# Shaping a minibinder against NADH-quinone oxidoreductase subunit F

The starting design is a 94-residue minibinder that rests helix 3, helix 4 and the loop between them on NADH-quinone oxidoreductase subunit F from the Terrabacteria group, or possibly one domain of it. Every structure and binding effect here is a computer prediction, not a measurement.

Target: MDINVCIGSACHLKGSYDVIKEFQKLLKEYNLEDKITLKGAFCLNHCVEAVSTKIDNEKVISMTPEKVKPLLEEIAKEHKWNI

Starting design: NSRNRKRRAAAKAIKILDDVLAEVKKLVPAKKLKDFIKRVQETKNLIIAWSESESDDLDEVDEGLGELAVMLITEYDLDFIARLNKAFEILANN

Predicted structure:
């Protein structure tokens, strides 16, 4: 499973560095590094209010560092992964 | 012609990658950089292949540059997003 964070100019100003750091921290804490690949893209071709983020080939969602934990918990629940 | 524009843009983006690697080498011990250096070369190869192709598709190059940016953040706590975005913008706006 891929999580692709927008790192283009607008998203960088909105905090994509901090979003990536929070993803890295929680992927390690939840032992999900072998299940989820964290990626960056300079062009996701989508405008959102915060940091654009794409999960696999799904629609682009708006991310902040605070939203990372509930997102990963929801993904793990959907896949029945123990975290 | 369009291929010459792509080749000139590729040379500029590759220079940015060389400059980024030089700066990272000042901040990170060389023994920790073997994987990063390998990924830099792989990304240069993607840029060169794009410059030699007739396609305007930069998806593989975006993935390569993005991987470098994420590695720098996750492995070394270094933020080079703006520098790598400049390389991408040069290619996209050739």
């Amino acid at each position: 499973m891929d999580i692709n964070v927008c790192i283009g100019s607008a998203c960088h100003l909105k905090g994509s560095y901090d979003v990536i750091k929070e993803f890295q921290k929680l992927l390690k804490e939840y032992n999900l590094e072998d299940k989820i690949t964290l990626k960056g893209a300079f062009c996701l071709n989508h405008c959102v209010e915060a940091v654009s983020t794409k999960i696999d080939n799904e629609k682009v969602i708006s991310m902040t560092p605070e939203k990372v934990k509930p997102l990963l918990e929801e993904i793990a629940k959907e896949h029945k992964w123990n975290i | 012609n369009s291929r010459n524009r792509k080749r000139r843009a590729a040379a500029k983006a590759i220079k940015i990658l060389d400059d980024v690697l030089a700066e990272v080498k000042k901040l990170v011990p060389a023994k920790k950089l073997k994987d990063f250096i390998k990924r830099v070369q792989e990304t240069k190869n993607l840029i060169i292949a794009w410059s030699e192709s007739e396609s305007d598709d930069l998806d593989e190059v975006d993935e390569g540059l993005g991987e470098l940016a994420v590695m720098l953040i996750t492995e070394y706590d270094l933020d080079f997003i703006a520098r790598l975005n400049k390389a991408f913008e040069i290619l996209a706006n050739n």

On helix 3, D62 and L65 meet the target's F42 loop, E63 and V70 meet target K39, and I73 and T74 lie against the target helix bearing Y17, I20, K21 and Q24. In the connecting loop, D77 forms a salt bridge with target K21 and D79 hydrogen-bonds to target H12. Helix 4 places I81 among target I7, H12 and Y17, while L84, N85 and F88 gather around target F42.

Each variant is made from the parent, the best design so far, and compared with it.

## Along the target's Y17 helix

Problem 1. How does I73→L/A82→R, with swaps in helices 3 and 4, compare with the start?

Solution. It ranks far worse. L73 still packs on target Y17 and I20 but misses K21, and D77 loses its salt bridge to K21 and hydrogen bond to Y17. R82 reaches target L13, apparently without making up the difference. Leucine branches farther from the backbone than isoleucine, which may unsettle this end of helix 3.

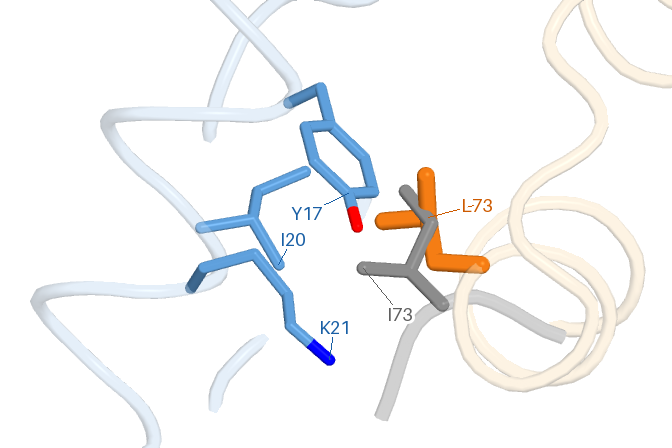
I73→L beside target Y17, I20 and K21, with the old side chain gray, the new one orange and target residues blue, as in all close-ups. Only one of the repeated predictions is pictured each time, with dashes for its possible hydrogen bonds; the description keeps to bonds found in a majority of the models.

Problem 2. What follows from D62→Y/I73→V/I81→T/F88→Y, spread over both helices?

Solution. The calculation favors it, and it becomes the parent. V73, branched at the same carbon as isoleucine, keeps target Y17, I20 and K21. T81 holds target I7 and H12 but gives up Y17, and Y88 holds F42 but gives up C43. Y62 surrenders the aspartate's hydrogen bonds to the target backbone, while N85 gains one at target I7. No single swap can be credited.

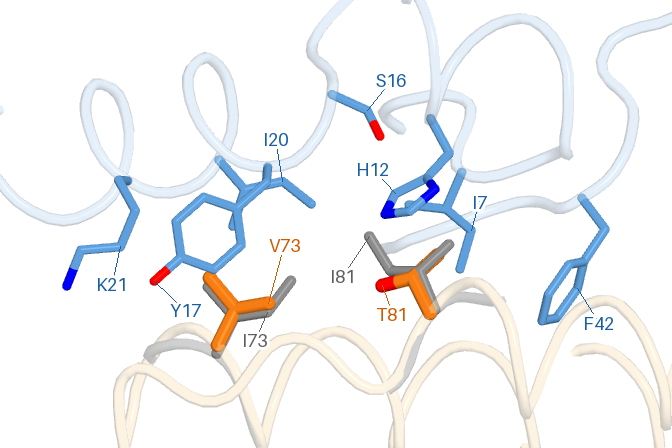
I73→V and I81→T among target I7, H12, S16, Y17, I20, K21 and F42.

## The connecting loop and its flanking helices

Problem 3. How does L65→F/D79→P/L84→M, which alters the loop and both helices, fare?

Solution. The calculation strongly disfavors it. Proline has no carboxylate to accept a hydrogen bond, and P79 loses target H12. F65 still packs on target F42, but M84 only grazes it. T81 also leaves H12, and N85 loses its bonds to the target backbone, suggesting that helix 4 is less well seated.

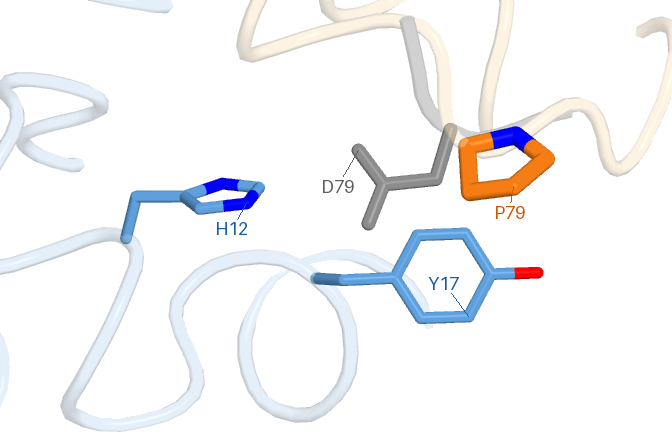
D79→P near target H12 and Y17.

Problem 4. Where does V70→I/D79→E/L84→P rank?

Solution. It ranks worse. The larger I70 packs more fully on target I20 and K39, but E79 loses target H12 despite keeping the charge, so length probably matters at 79. P84 scarcely reaches target F42 and may distort helix 4, where T81 loses target I7 and H12.

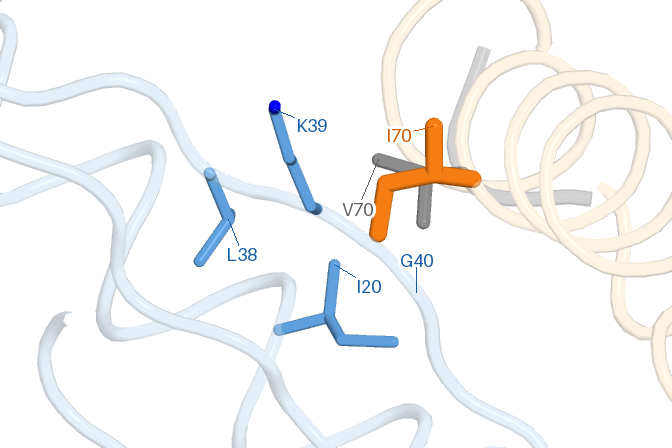
V70→I beside target I20, L38, K39 and G40.

Problem 5. What does Y62→F/L78→M/A82→S do?

Solution. The ranking is about level, and the parent stays. F62 and M78 brush target F42 and Y17 as lightly as their predecessors did. The S82 hydroxyl adds a hydrogen bond to target H12 with no net benefit, perhaps because water serves such a group about equally well.

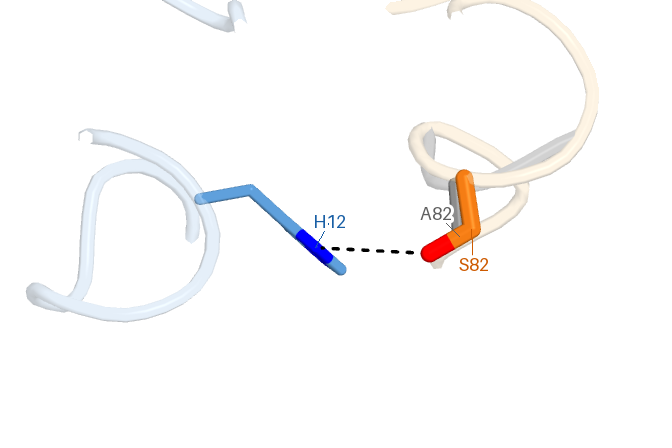
A82→S next to target H12.

Problem 6. How is E63→D/D77→Y/L78→I/E89→D judged?

Solution. It is heavily disfavored. The shorter D63 keeps the salt bridge to target K39, but uncharged Y77 cannot keep the one to K21. I78 and D89 make no lasting target contact, and V73 loses target I20 and K21. Removing the charge pair plausibly lets helix 3 shift.

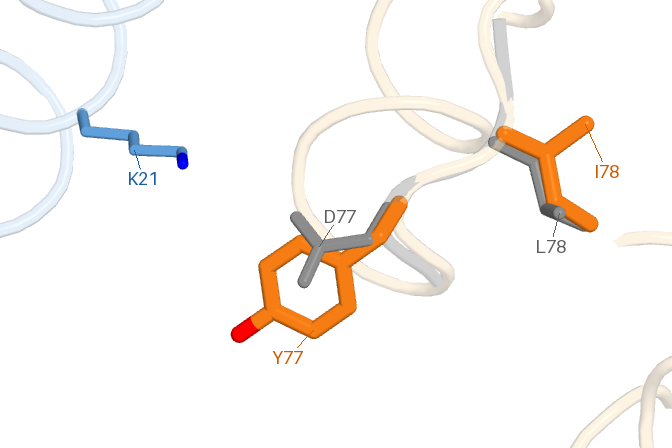
D77→Y and L78→I near target K21, with the old binder laid onto the new pose.

Problem 7. What about L78→I/A82→R/E89→Y, in the loop and helix 4?

Solution. The calculation finds little to choose between this variant and the parent, which stays. I78 leaves the target, R82 skims target H12, and Y89 gives up the glutamate's hydrogen bond to target S9. These contacts look dispensable. Since R82 is tolerated here, I73→L becomes the likelier cause of the first variant's decline.

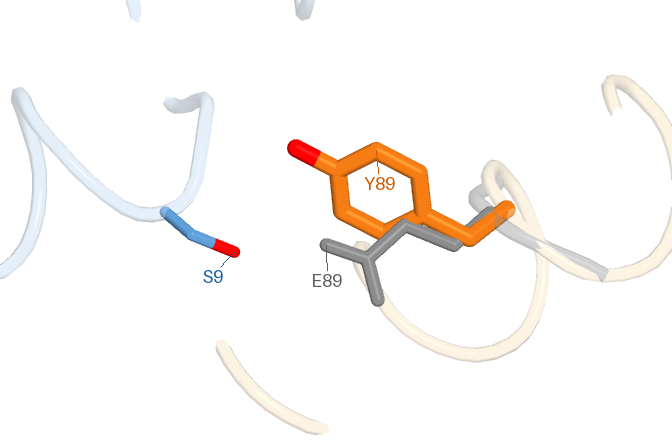
E89→Y beside target S9.

## Helix 3 across the target's strands

Problem 8. How does G66→R/D77→E/D79→S/N85→S compare with the parent?

Solution. It ranks far worse, and no reliable bound arrangement emerges. In the parent, G66 lies close to target I7, G40 and F42, where arginine may not fit. The other swaps alter the side chains that bond to target K21, H12 and the I7–S9 backbone, so several causes are possible.

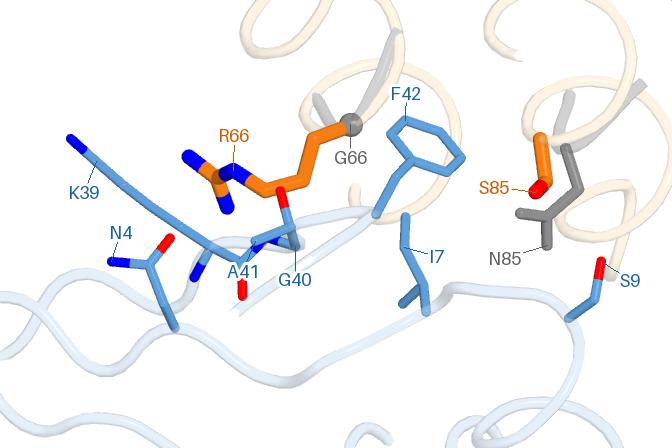
N85→S and G66→R laid onto the parent's pose, near target N4, I7, S9, K39, G40, A41 and F42.

Problem 9. What is the result of E63→W/T74→S/D79→W/Y88→M?

Solution. The calculation strongly disfavors it and cannot place the binder with confidence. Tryptophans replace the acids that paired with target K39 and H12. Serine lacks the methyl group that may help T74 pack on target Q24, and methionine removes a ring from target F42. Any of these could contribute.

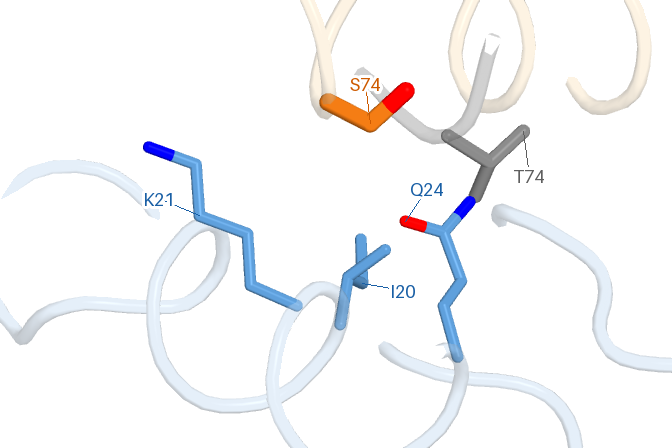
T74→S with target I20, K21 and Q24.

Problem 10. How does G66→A/T74→N/D77→E/E89→G fare?

Solution. This variant ranks much worse, with its position on the target uncertain. N74 and E77 change the shape and reach of the residues that met target Q24 and K21. G89 drops the side chain that bonded to target S9 and may loosen helix 4. Without a dependable structure, these explanations remain tentative.

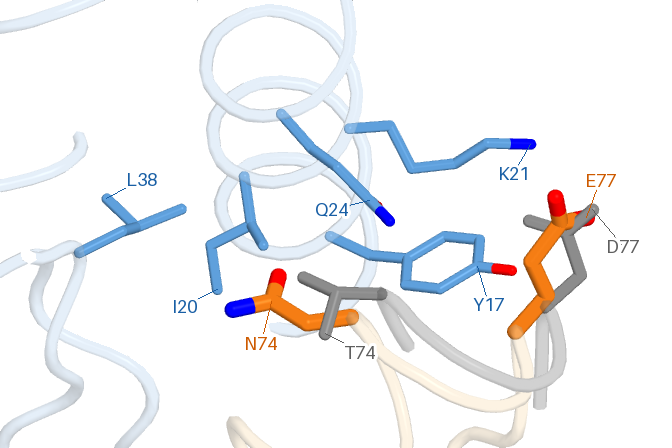
T74→N and D77→E near target Y17, I20, K21, Q24 and L38.

Problem 11. Where does R39→A/G66→A/A82→P, in binder helices 2, 3 and 4, rank?

Solution. It ranks better and is the new parent. A66 packs on target G40 and F42, which glycine only skimmed, and P82 packs on target H12. Binder position 39 has no stable target contact before or after. Filling small gaps with compact nonpolar groups is a plausible reason, though no swap is isolated. Evidently A66 need not disrupt the pose.

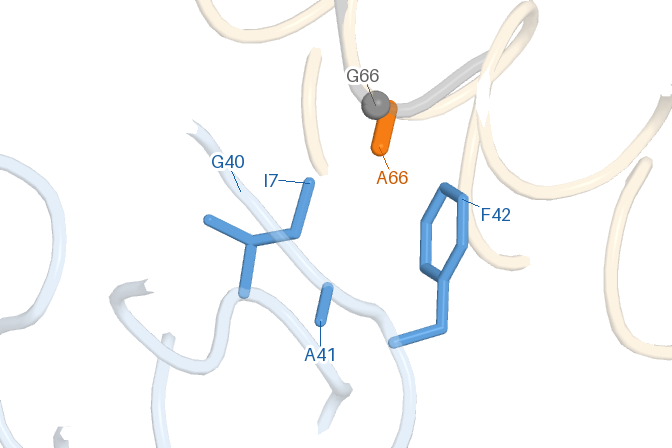
G66→A against target I7, G40, A41 and F42.

## Helix 4 and the edges of the site

Problem 12. What does L78→Y/E89→P do to the ranking?

Solution. The variant is strongly disfavored. Y78 touches target Y17 as faintly as leucine did. P89 loses target S9, and N85 loses its bond to that residue's backbone. Because tyrosine at 89 gives up the S9 bond harmlessly, proline's disruption of helix 4 is a likelier cause, although Y78 may contribute.

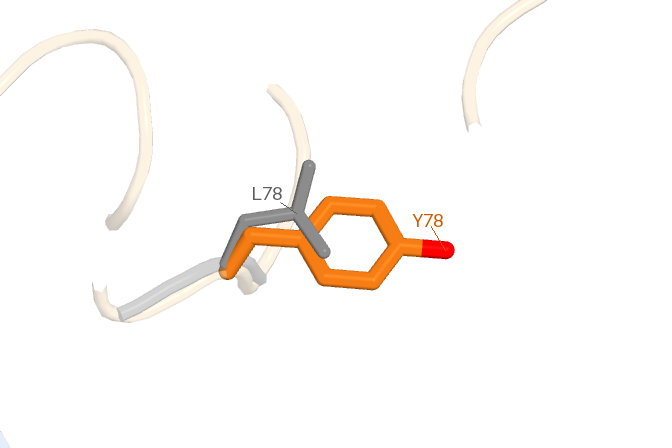
L78→Y, with no target residue close enough to be drawn.

Problem 13. How is Y62→F/A69→V/D77→Y/T81→L judged?

Solution. It ranks worse. F62 remains marginal, V69 packs more closely on target I7, and L81 keeps target I7 and H12. Y77, however, loses the salt bridge to target K21 and a hydrogen bond to Y17, and T74 loses its backbone bond to target Q24. The extra packing seems not to offset these polar losses.

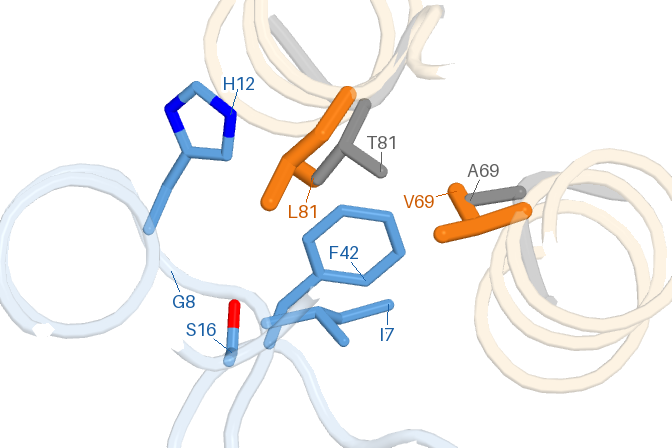
T81→L and A69→V among target I7, G8, H12, S16 and F42.

Problem 14. What follows from L65→R/T74→Q/P82→W/Y88→F?

Solution. It ranks far below the parent and yields no trustworthy docked structure. R65 puts a charge where leucine packed on target F42, while Q74 and W82 add bulk where compact residues met target Q24 and H12. F88 is a weaker suspect, since the starting design accommodates it.

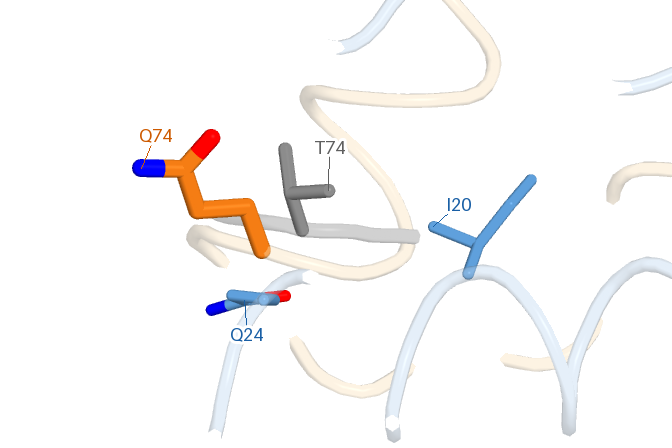
T74→Q beside target I20 and Q24.

Problem 15. How does Y62→D/P82→E, with an acid added to each helix, compare?

Solution. The calculation disfavors it by a wide margin. Yet D62 recovers hydrogen bonds to the backbone of target F42 and C43, and E82 bonds to target H12. Meanwhile N85 exchanges its grip on the target's I7–S9 backbone for another bond to S9. The contacts do not clearly explain the drop, though stripping water from two carboxylates may be costly.

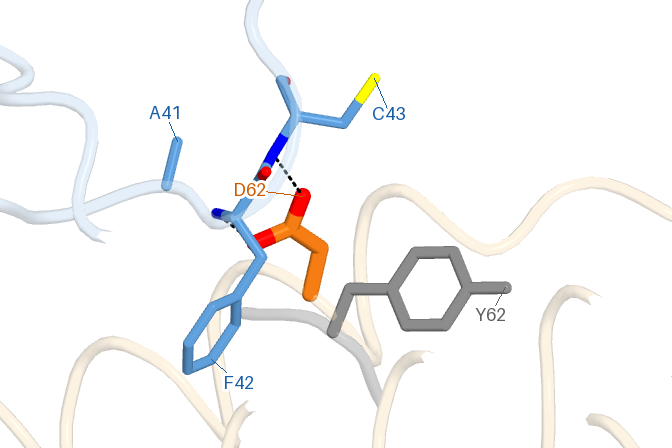
Y62→D next to target A41, F42 and C43.

## Around the target's I7–H12 stretch and F42

Problem 16. Where does L65→P/N85→V/E89→R rank?

Solution. It ranks much worse. P65 and V85 both still pack on target F42, and R89 still bonds to target S9. Valine, though, has no amide to bond with the target's I7–S9 backbone. Proline may also bend helix 3, which would fit A66 losing target G40.

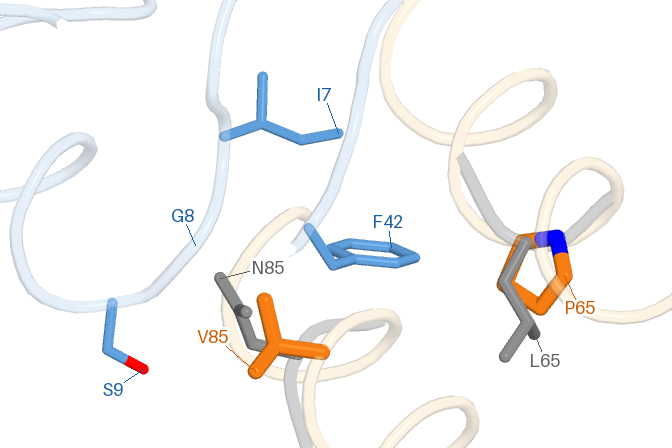
N85→V and L65→P near target I7, G8, S9 and F42.

Problem 17. What is the effect of T81→I/E89→Q, both in helix 4?

Solution. The calculation favors this variant, making it the parent. I81, the starting residue, regains target Y17 while holding I7 and H12, and V70 now packs on target I20. Q89 lets go of target S9, and N85 trades its target backbone bonds for another bond to S9. Fuller nonpolar packing is a reasonable explanation, but removing the charge at 89 may also help.

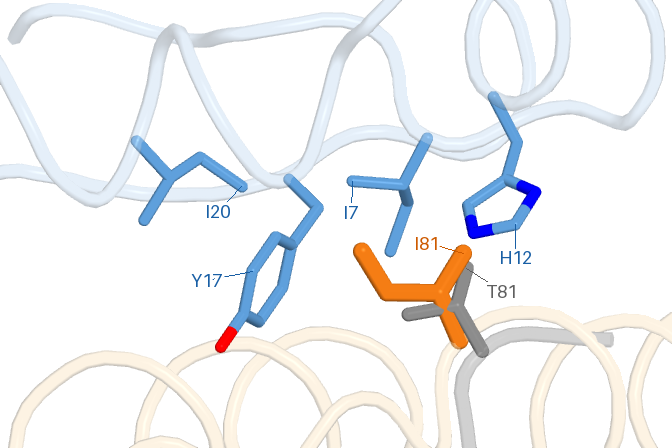
T81→I among target I7, H12, Y17 and I20.

Problem 18. How does A66→L/D79→I/N85→F, with three hydrophobic replacements, fare?

Solution. It is sharply disfavored, and the calculation settles on no credible pose. Leucine may overfill the space at target G40 and F42. The side chains of I79 and F85 cannot make the hydrogen bonds that their predecessors offered target H12 and S9.

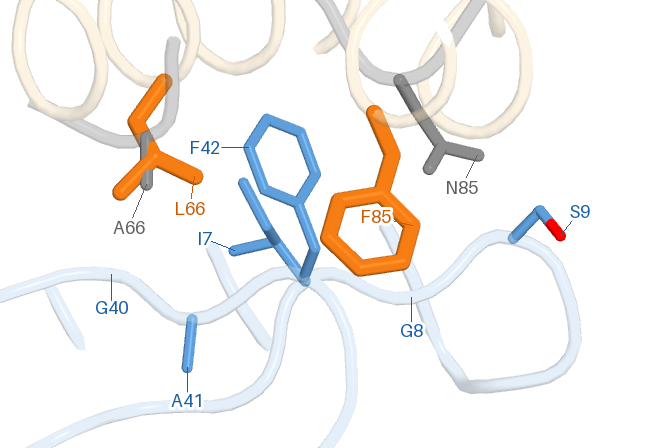
A66→L and N85→F near target I7, G8, S9, G40, A41 and F42.

Problem 19. And how does L78→S/D79→N/N85→Q, with three polar replacements, compare?

Solution. It ranks far worse. S78 stays peripheral. Neutral N79 bonds to target Y17 instead of H12, and the longer Q85 packs on target G8 and F42 but loses the S9 bond. I81 also leaves target H12. Polarity alone seems insufficient, with charge and length apparently mattering too.

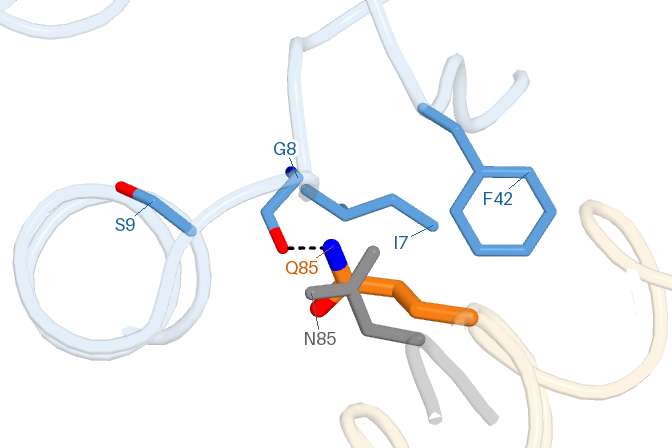
N85→Q beside target I7, G8, S9 and F42.

## The complete interface

The best design overall is variant 17, which ranks far better than the start and has a confidently predicted interface. Its net changes are R39→A/D62→Y/G66→A/I73→V/A82→P/F88→Y/E89→Q.

Final design: NSRNRKRRAAAKAIKILDDVLAEVKKLVPAKKLKDFIKAVQETKNLIIAWSESESDDLDEVYEGLAELAVMLVTEYDLDFIPRLNKAYQILANN

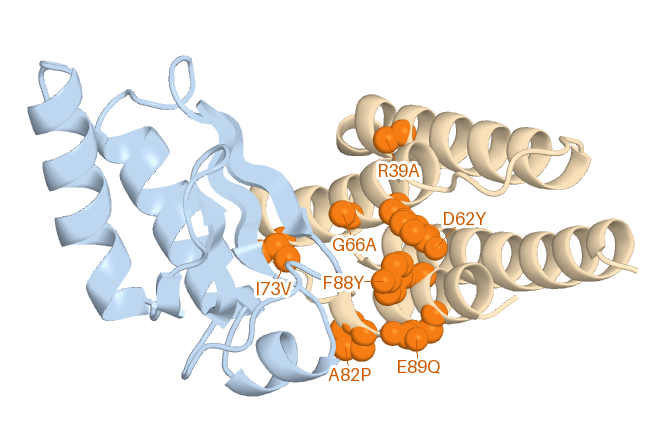
The whole final complex, with the target pale blue, the binder pale orange and side chains that differ from the start shown as orange spheres.

## What this target wants

Because swaps always come in groups, these preferences are inferences. The predictions favor compact nonpolar packing: A66 against target G40 and F42, V70 and V73 along the target helix, I81 among target I7, H12 and Y17, and P82 on H12. L65 and an aromatic ring at 88 cover target F42, and T74 rests on target Q24.

They also favor short polar side chains at particular places: D77 for target K21 and Y17, D79 for target H12, and N85 for target S9. Every variant that replaces one of these ranks worse, even when the replacement is chemically similar, as does every variant that replaces L65 or T74.

Positions 78, 82 and 89 tolerate some variety, and tyrosine and phenylalanine appear interchangeable at 62. The predictions argue against anything larger than alanine at 66, leucine at 73, the pair of acids at 62 and 82, and proline at 65, 84 or 89. An added hydrogen bond is no assurance of stronger predicted binding.